Side-chain preferences of a minibinder against a putative pre-16S rRNA nuclease

The target is a putative pre-16S rRNA nuclease from an Omnitrophica bacterium, and the sequence used may represent one domain of the protein. Its binding site combines an N-terminal loop and strand with helices and loops nearer the C-terminus.

Target sequence: MSAKSGRILALDVGTKRVGVAFSDPLGLSAQPGPTLARRPSAPFYERLASLIAEKEIETVVVGLPIGQEGQRSGISHEAVQALLLECRKRFPEVEWTTCDERYTSIEASEILLAAPKKRRAEKGLRDQIAAQLILERYLHERPPSKEQP

Starting binder sequence: SLDEIERRREREWQELYEQSLRQFQEAVVMLRTGFAEAVAEAKEPEDVERAARKLRLMLRRAGERFQAMLERIRERREQRQRYMRELRRRQ

The binder has 91 residues and meets the target through two helices. At the outset it covers the hydrophobic target residues Leu26 and Leu28 in one region, and the stretch from Glu107 to Arg119 in another. All structures and binding changes described here are computational predictions, not measurements. Each variant is made from, and compared with, the best design so far, termed the incumbent.

1. G34L, in helix 1, sharply decreases predicted affinity. Binder Gly34 lies close to target Ala114, Ala115 and Pro116 with little contact, and with leucine the binder can no longer be placed reliably on the target. A side chain here may be hard to accommodate without disturbing the fit. The starting design remains the incumbent.

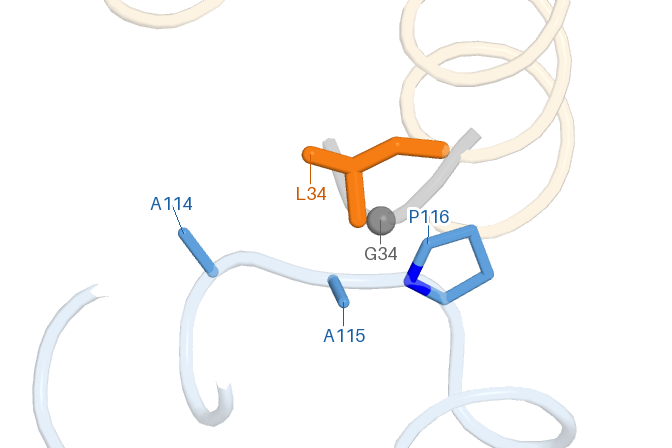
G34L is shown with the old side chain in gray, the new one in orange, and target Ala114, Ala115 and Pro116 in blue. Only one of the repeated predictions is pictured each time, with dashes for its possible hydrogen bonds; the text counts only contacts that most of the models share.

2. R80F, in helix 2, leaves predicted binding essentially unchanged. The arginine only grazes target Gln148 and Pro149, whereas the phenylalanine rests against target Glu147. Elsewhere, binder Gln23 gains a hydrogen bond to target Gln31. These additions bring no clear advantage, and the mutation is not retained.

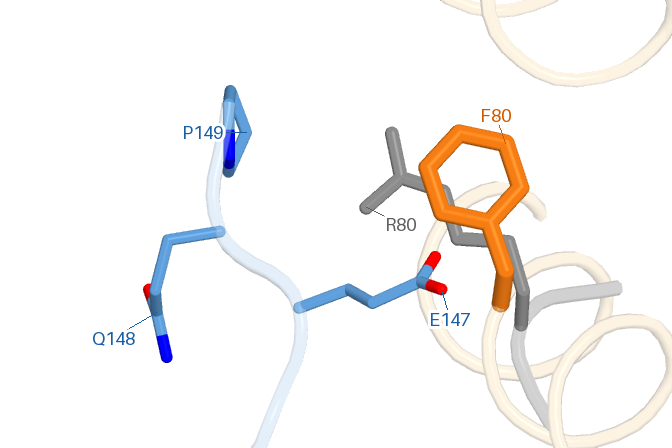
R80F is shown beside target Glu147, Gln148 and Pro149.

3. E37I, in helix 1, is computed to be strongly unfavorable. Binder Glu37 lies against target Pro116 and forms a hydrogen bond with the backbone of Lys117, while the variant yields no dependable model of the complex. An isoleucine side chain cannot make that bond, which suggests that a polar anchor matters here. Glu37 stays.

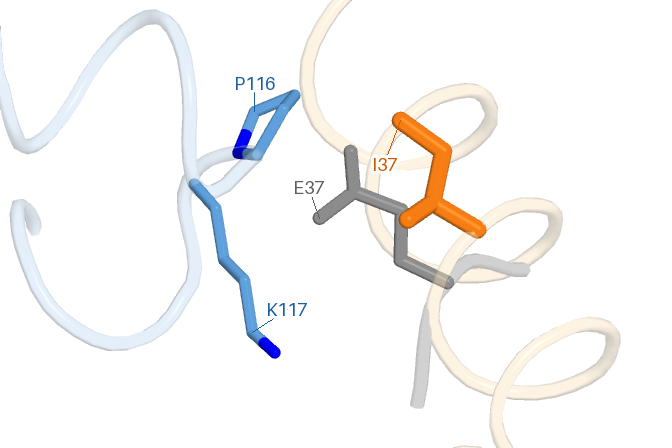
E37I is shown with target Pro116 and Lys117.

4. With Q19Y, in helix 1, predicted affinity is about the same. The glutamine contacts target Gln31 and hydrogen bonds to it, while the tyrosine gives up the bond and lies against Ser29 and Gln31. Broader packing may compensate, or the bond may contribute little. The incumbent stands.

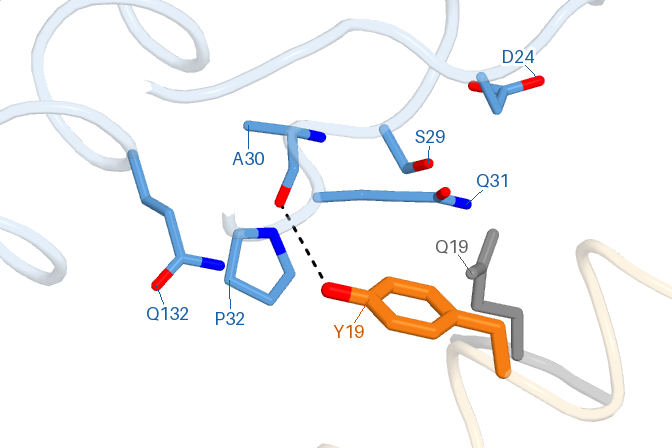
Q19Y is shown among target Asp24, Ser29, Ala30, Gln31, Pro32 and Gln132.

5. W13F in helix 1, together with K54R and R80F in helix 2, improves predicted binding. Binder Phe13 keeps the aromatic contact with target Leu26, Arg54 meets target Ala114 as the lysine did, and Phe80 settles against target Pro149, which the arginine only brushed. Aromatic rings generally pack well on proline, but R80F alone was neutral, and the gain cannot be assigned to any one mutation. All three pass into the new incumbent.

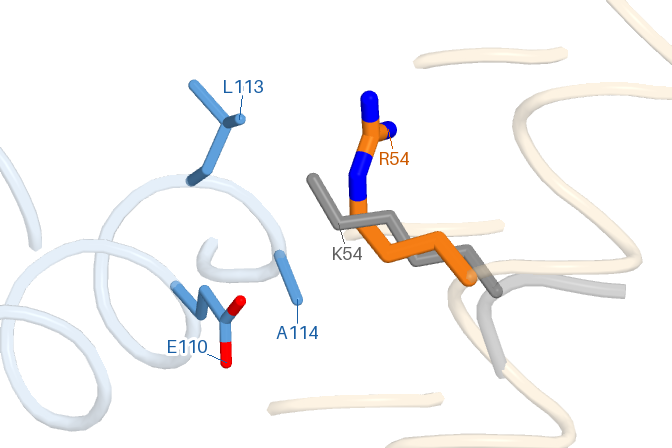
K54R is shown with target Glu110, Leu113 and Ala114.

6. I5F, near the start of helix 1, is computed to be neutral. The isoleucine has no persistent contact with the target, and the larger phenylalanine only just reaches target Pro149. The position seems too peripheral for added hydrophobic surface to count, and Ile5 is kept.

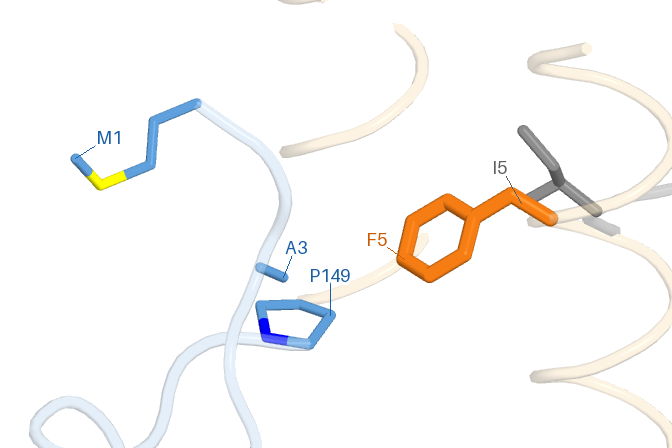
I5F is shown with target Met1, Ala3 and Pro149.

7. Q19N, in helix 1, makes little difference to predicted binding. The shorter amide loses the hydrogen bond to target Gln31 and keeps only marginal contact, while binder Met30 loses its contact with target Arg119. Taken with the tyrosine variant, this suggests that the bond at position 19 is dispensable. The incumbent is unchanged.

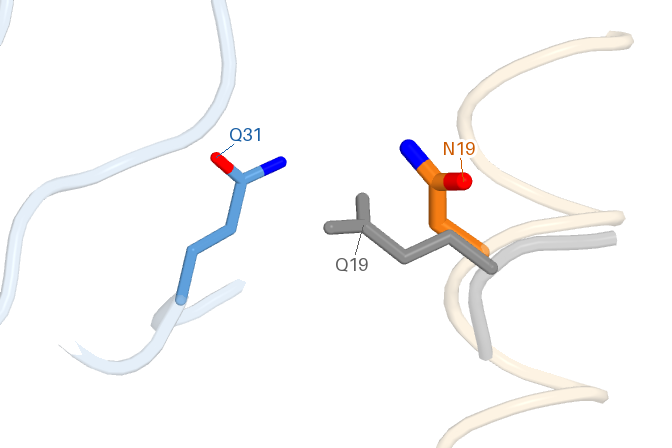
Q19N is shown beside target Gln31.

8. With L31F, in helix 1, predicted affinity increases. The leucine scarcely reaches target Ala114, whereas the phenylalanine packs against both Ile111 and Ala114. Binder Met58 also gains contact with Ala114. The larger ring plausibly fills space over this nonpolar patch, allowing both binder helices to bury it more fully. This variant becomes the incumbent.

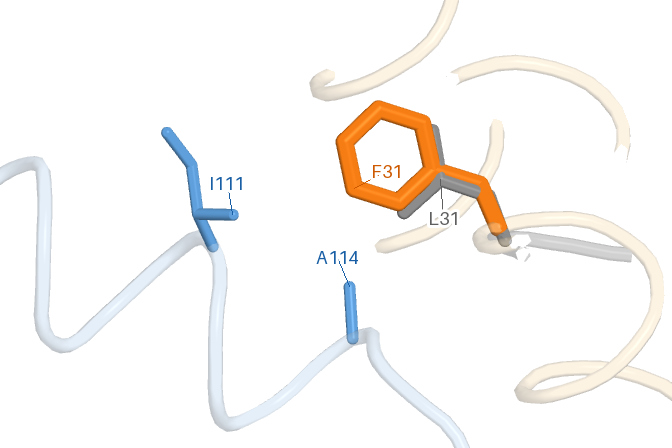
L31F is shown with target Ile111 and Ala114.

9. E41D, in helix 1, leaves predicted affinity level. Aspartate preserves the salt bridge that the glutamate makes with target Lys117, presumably because the flexible lysine can reach a carboxylate on a shorter side chain. The incumbent keeps Glu41.

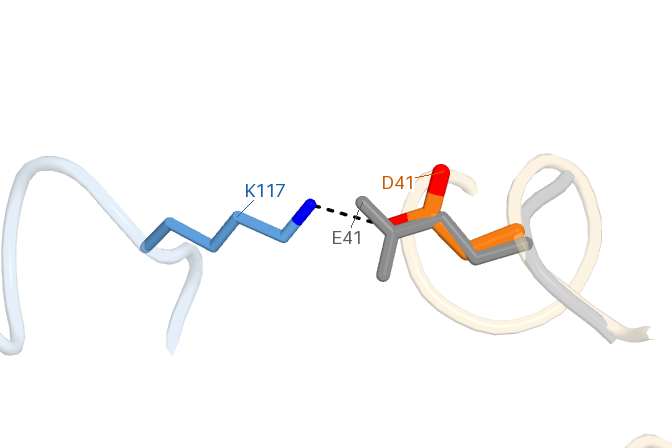
E41D is shown opposite target Lys117.

10. E26Q and G34W in helix 1, with E46R in helix 2, reduce predicted binding. Binder positions 26 and 46 make no lasting target contact before or after. Trp34 spreads over target Ile111, Ala114, Ala115, Pro116 and Arg119, and helix 2 gains contacts, including hydrogen bonds to the target backbone. However, binder Glu12 and Leu16 lose their packing on target Leu26, as does binder Gln19 on target Gln31. Bulk at position 34 may displace helix 1, consistent with G34L, although the tryptophan is not tested alone. None of the mutations is kept.

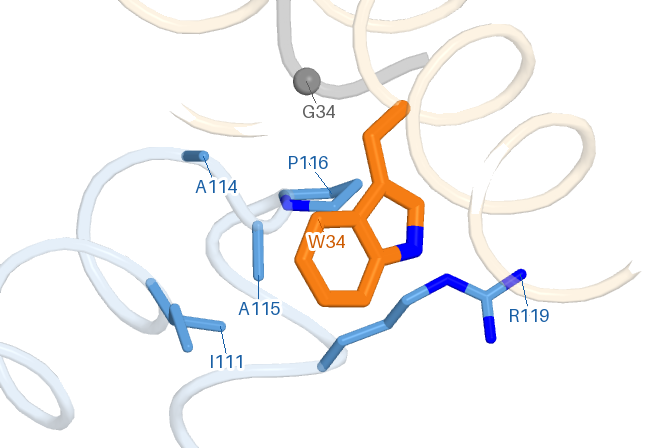
G34W is shown with target Ile111, Ala114, Ala115, Pro116 and Arg119.

11. L16I, in helix 1, is computed to be favorable. Both isomers lie against target Asp24, Leu26 and Leu28, so the contact changes occur elsewhere. Binder Phe13 now reaches target Leu28, binder Gln23 hydrogen bonds to target Gln132, and binder Arg65 meets target Leu133 while losing a salt bridge to Glu136. Binder Glu12 and Met69 also withdraw from target Leu26 and Leu28, respectively. Branching closer to the backbone may subtly reseat the helix. Ile16 is carried into the new incumbent.

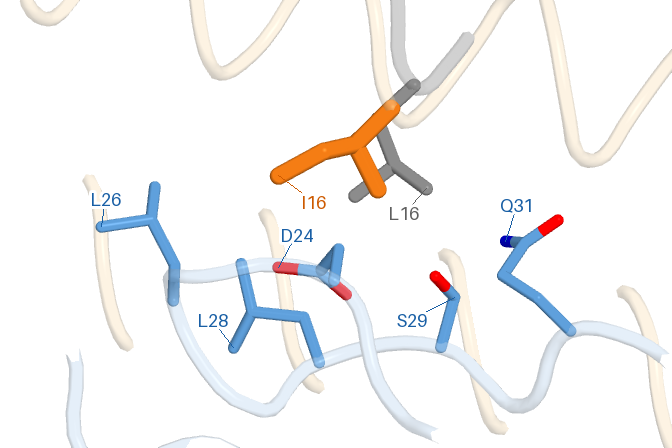
L16I is shown among target Asp24, Leu26, Leu28, Ser29 and Gln31.

12. With Q79S, in helix 2, predicted binding is unchanged. Glutamine and serine alike make only glancing contact with target Pro149, so shortening the side chain probably removes little of value. The mutation is not adopted.

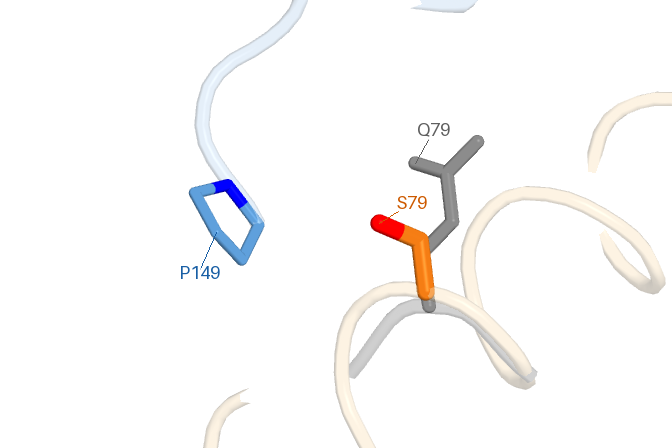
Q79S is shown near target Pro149.

13. Y83R, late in helix 2, has no appreciable effect on predicted affinity. The tyrosine rests on target Pro149, whereas the arginine has no stable partner. Pro149 ends the target chain and may be mobile, which would make this contact inexpensive to lose. Tyr83 remains in the incumbent.

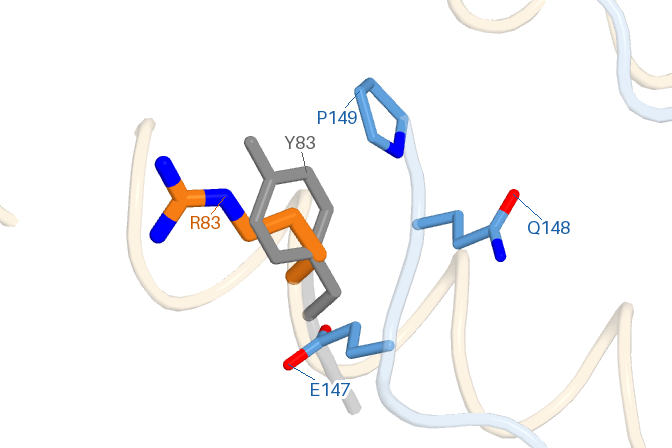
Y83R is shown with target Glu147, Gln148 and Pro149.

14. R54F, in helix 2, leaves predicted binding much as it was. The ring keeps the arginine's contact with target Ala114 and extends to Glu110 and Leu113, while binder Glu37 loses its packing against target Lys117. Wider local contact thus brings no net benefit, and Arg54 is retained.

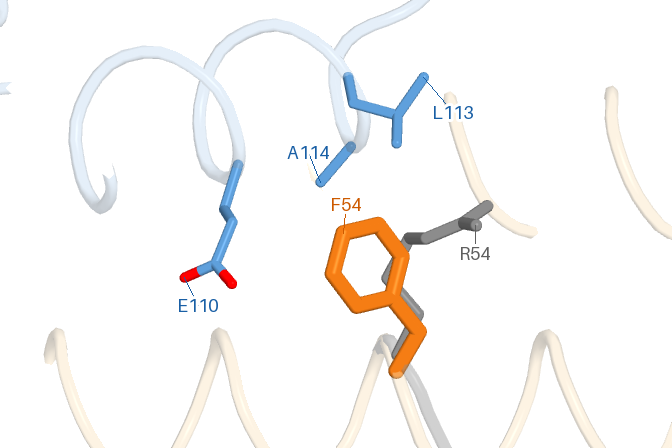
R54F is shown beside target Glu110, Leu113 and Ala114.

15. With I16Q and E37Q in helix 1 and I73F in helix 2, predicted binding is weaker. Binder Gln16 gains a hydrogen bond to target Gln31, but both it and Phe13 lose contact with target Leu28, which binder Phe73 and Met69 now cover instead. Target Ser29 exchanges its contact with Met69 for a hydrogen bond to binder Ser20. Since binder Gln37 reproduces the glutamate's contacts, a polar residue at position 16 and the repacking around Leu28 are plausible causes, though neither is isolated. The incumbent holds.

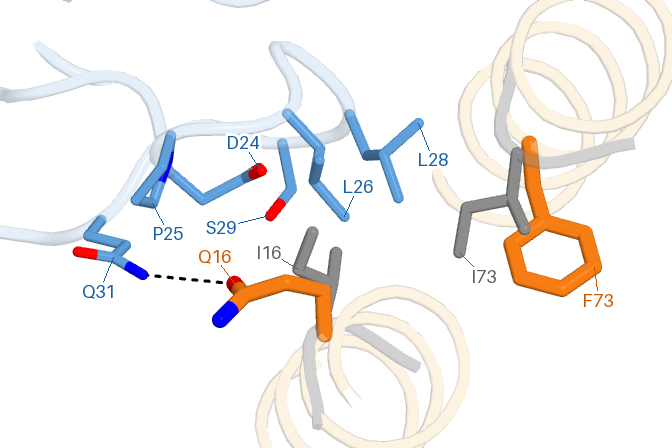
I16Q and I73F are shown with target Asp24, Pro25, Leu26, Leu28, Ser29 and Gln31.

16. E37W in helix 1, combined with R72Y and I73L in helix 2, greatly decreases predicted affinity. Binder Trp37 loses the hydrogen bond to the target Lys117 backbone and hardly meets Pro116. Binder Tyr72 lies against target Leu28 and His140, but lacks the arginine's bond to the Leu28 backbone and its salt bridge with Glu136. Binder position 73 remains marginal. Among other rearrangements, binder Arg76 loses its bond to the target Leu26 backbone, while binder Arg65 regains a salt bridge with target Glu136. The lost polar anchors probably outweigh the gains, although their shares cannot be separated. The variant is set aside.

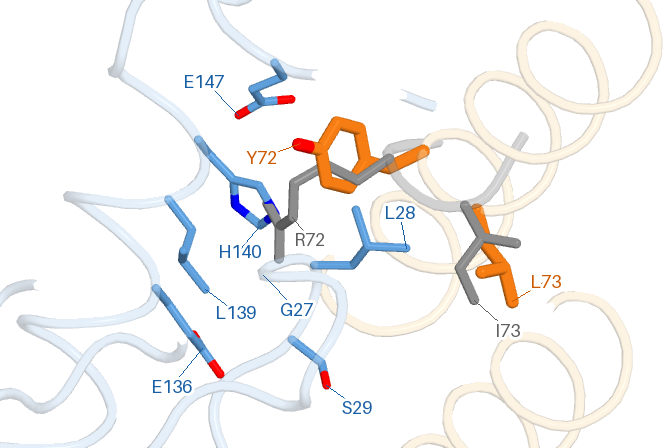
R72Y and I73L are shown with target residues including Leu28, Glu136, Leu139 and His140.

17. F13V, in helix 1, is computed to be neutral. The phenylalanine covers target Leu26 and Leu28, whereas the valine only skims Leu26. The contacts do not explain why this loss of hydrophobic packing is tolerated. Phe13 stays.

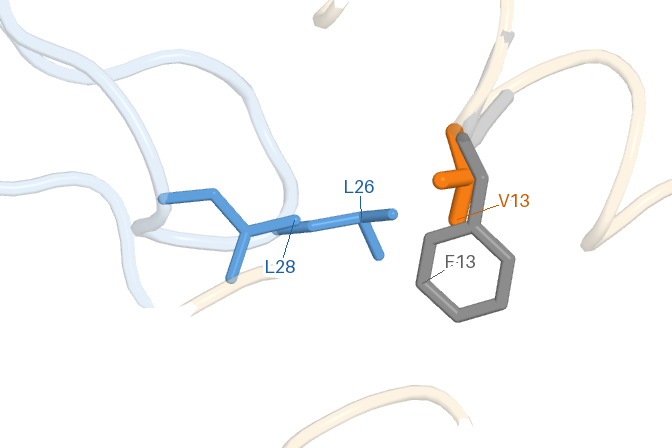
F13V is shown with target Leu26 and Leu28.

18. E41D, in helix 1, now applied to the current incumbent, again leaves predicted binding unchanged. Either acid forms the salt bridge with target Lys117, supporting the inference that side-chain length matters little here. Glu41 is kept.

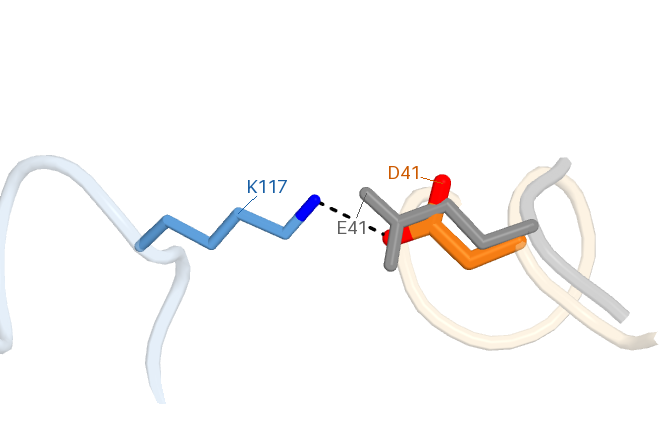
E41D is shown beside target Lys117.

19. With A68Q, in helix 2, predicted affinity holds steady. The alanine sits at the fringe of target Glu136 and His140, and the longer glutamine reaches far enough to rest on His140. This contact appears to add little, and the incumbent is not replaced.

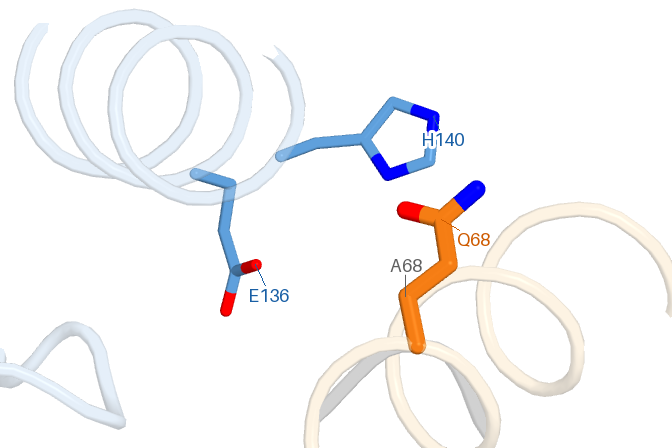
A68Q is shown with target Glu136 and His140.

The best design overall is variant 11, which carries W13F, L16I, L31F, K54R and R80F. Its predicted binding is much stronger than that of the starting design, and its interface is modelled with confidence.

Final binder sequence: SLDEIERRREREFQEIYEQSLRQFQEAVVMFRTGFAEAVAEAKEPEDVERAARRLRLMLRRAGERFQAMLERIRERREQFQRYMRELRRRQ

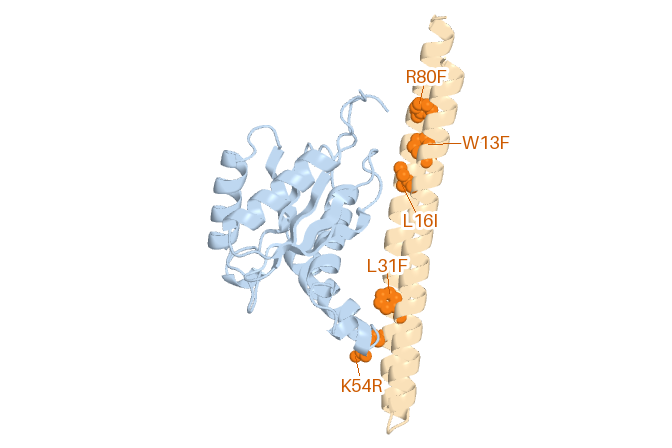
The final complex is shown with the target in pale blue, the binder in pale orange, and the side chains that differ from the start as orange spheres.

The predictions favor a binder that fits nonpolar side chains to two regions of this target. Isoleucine at position 16 suits the target loop bearing Leu26 and Leu28, and phenylalanine at position 31, alongside binder Met58, suits target Ile111 and Ala114. Polar contacts surround these patches. The best supported is that of binder Glu37 with the target Lys117 backbone, which appears to call for a side chain that accepts a hydrogen bond. Either acid serves at position 41, and binder Arg61, Arg65 and Arg72 pair with target Glu110, Glu107 and Glu136, respectively, although these arginines are not tested singly. Binder Phe13, Arg54 and Phe80 are favored as a group, yet single changes at those positions are neutral, as are those tried at 5, 19, 68, 79 and 83.

The predictions disfavor a bulky replacement for binder Gly34 and a hydrophobic residue at position 37. On the weaker evidence of combined mutations, they also argue against a polar residue at position 16 and the removal of Arg72. Extra contact at the edge of the site does not by itself increase predicted affinity.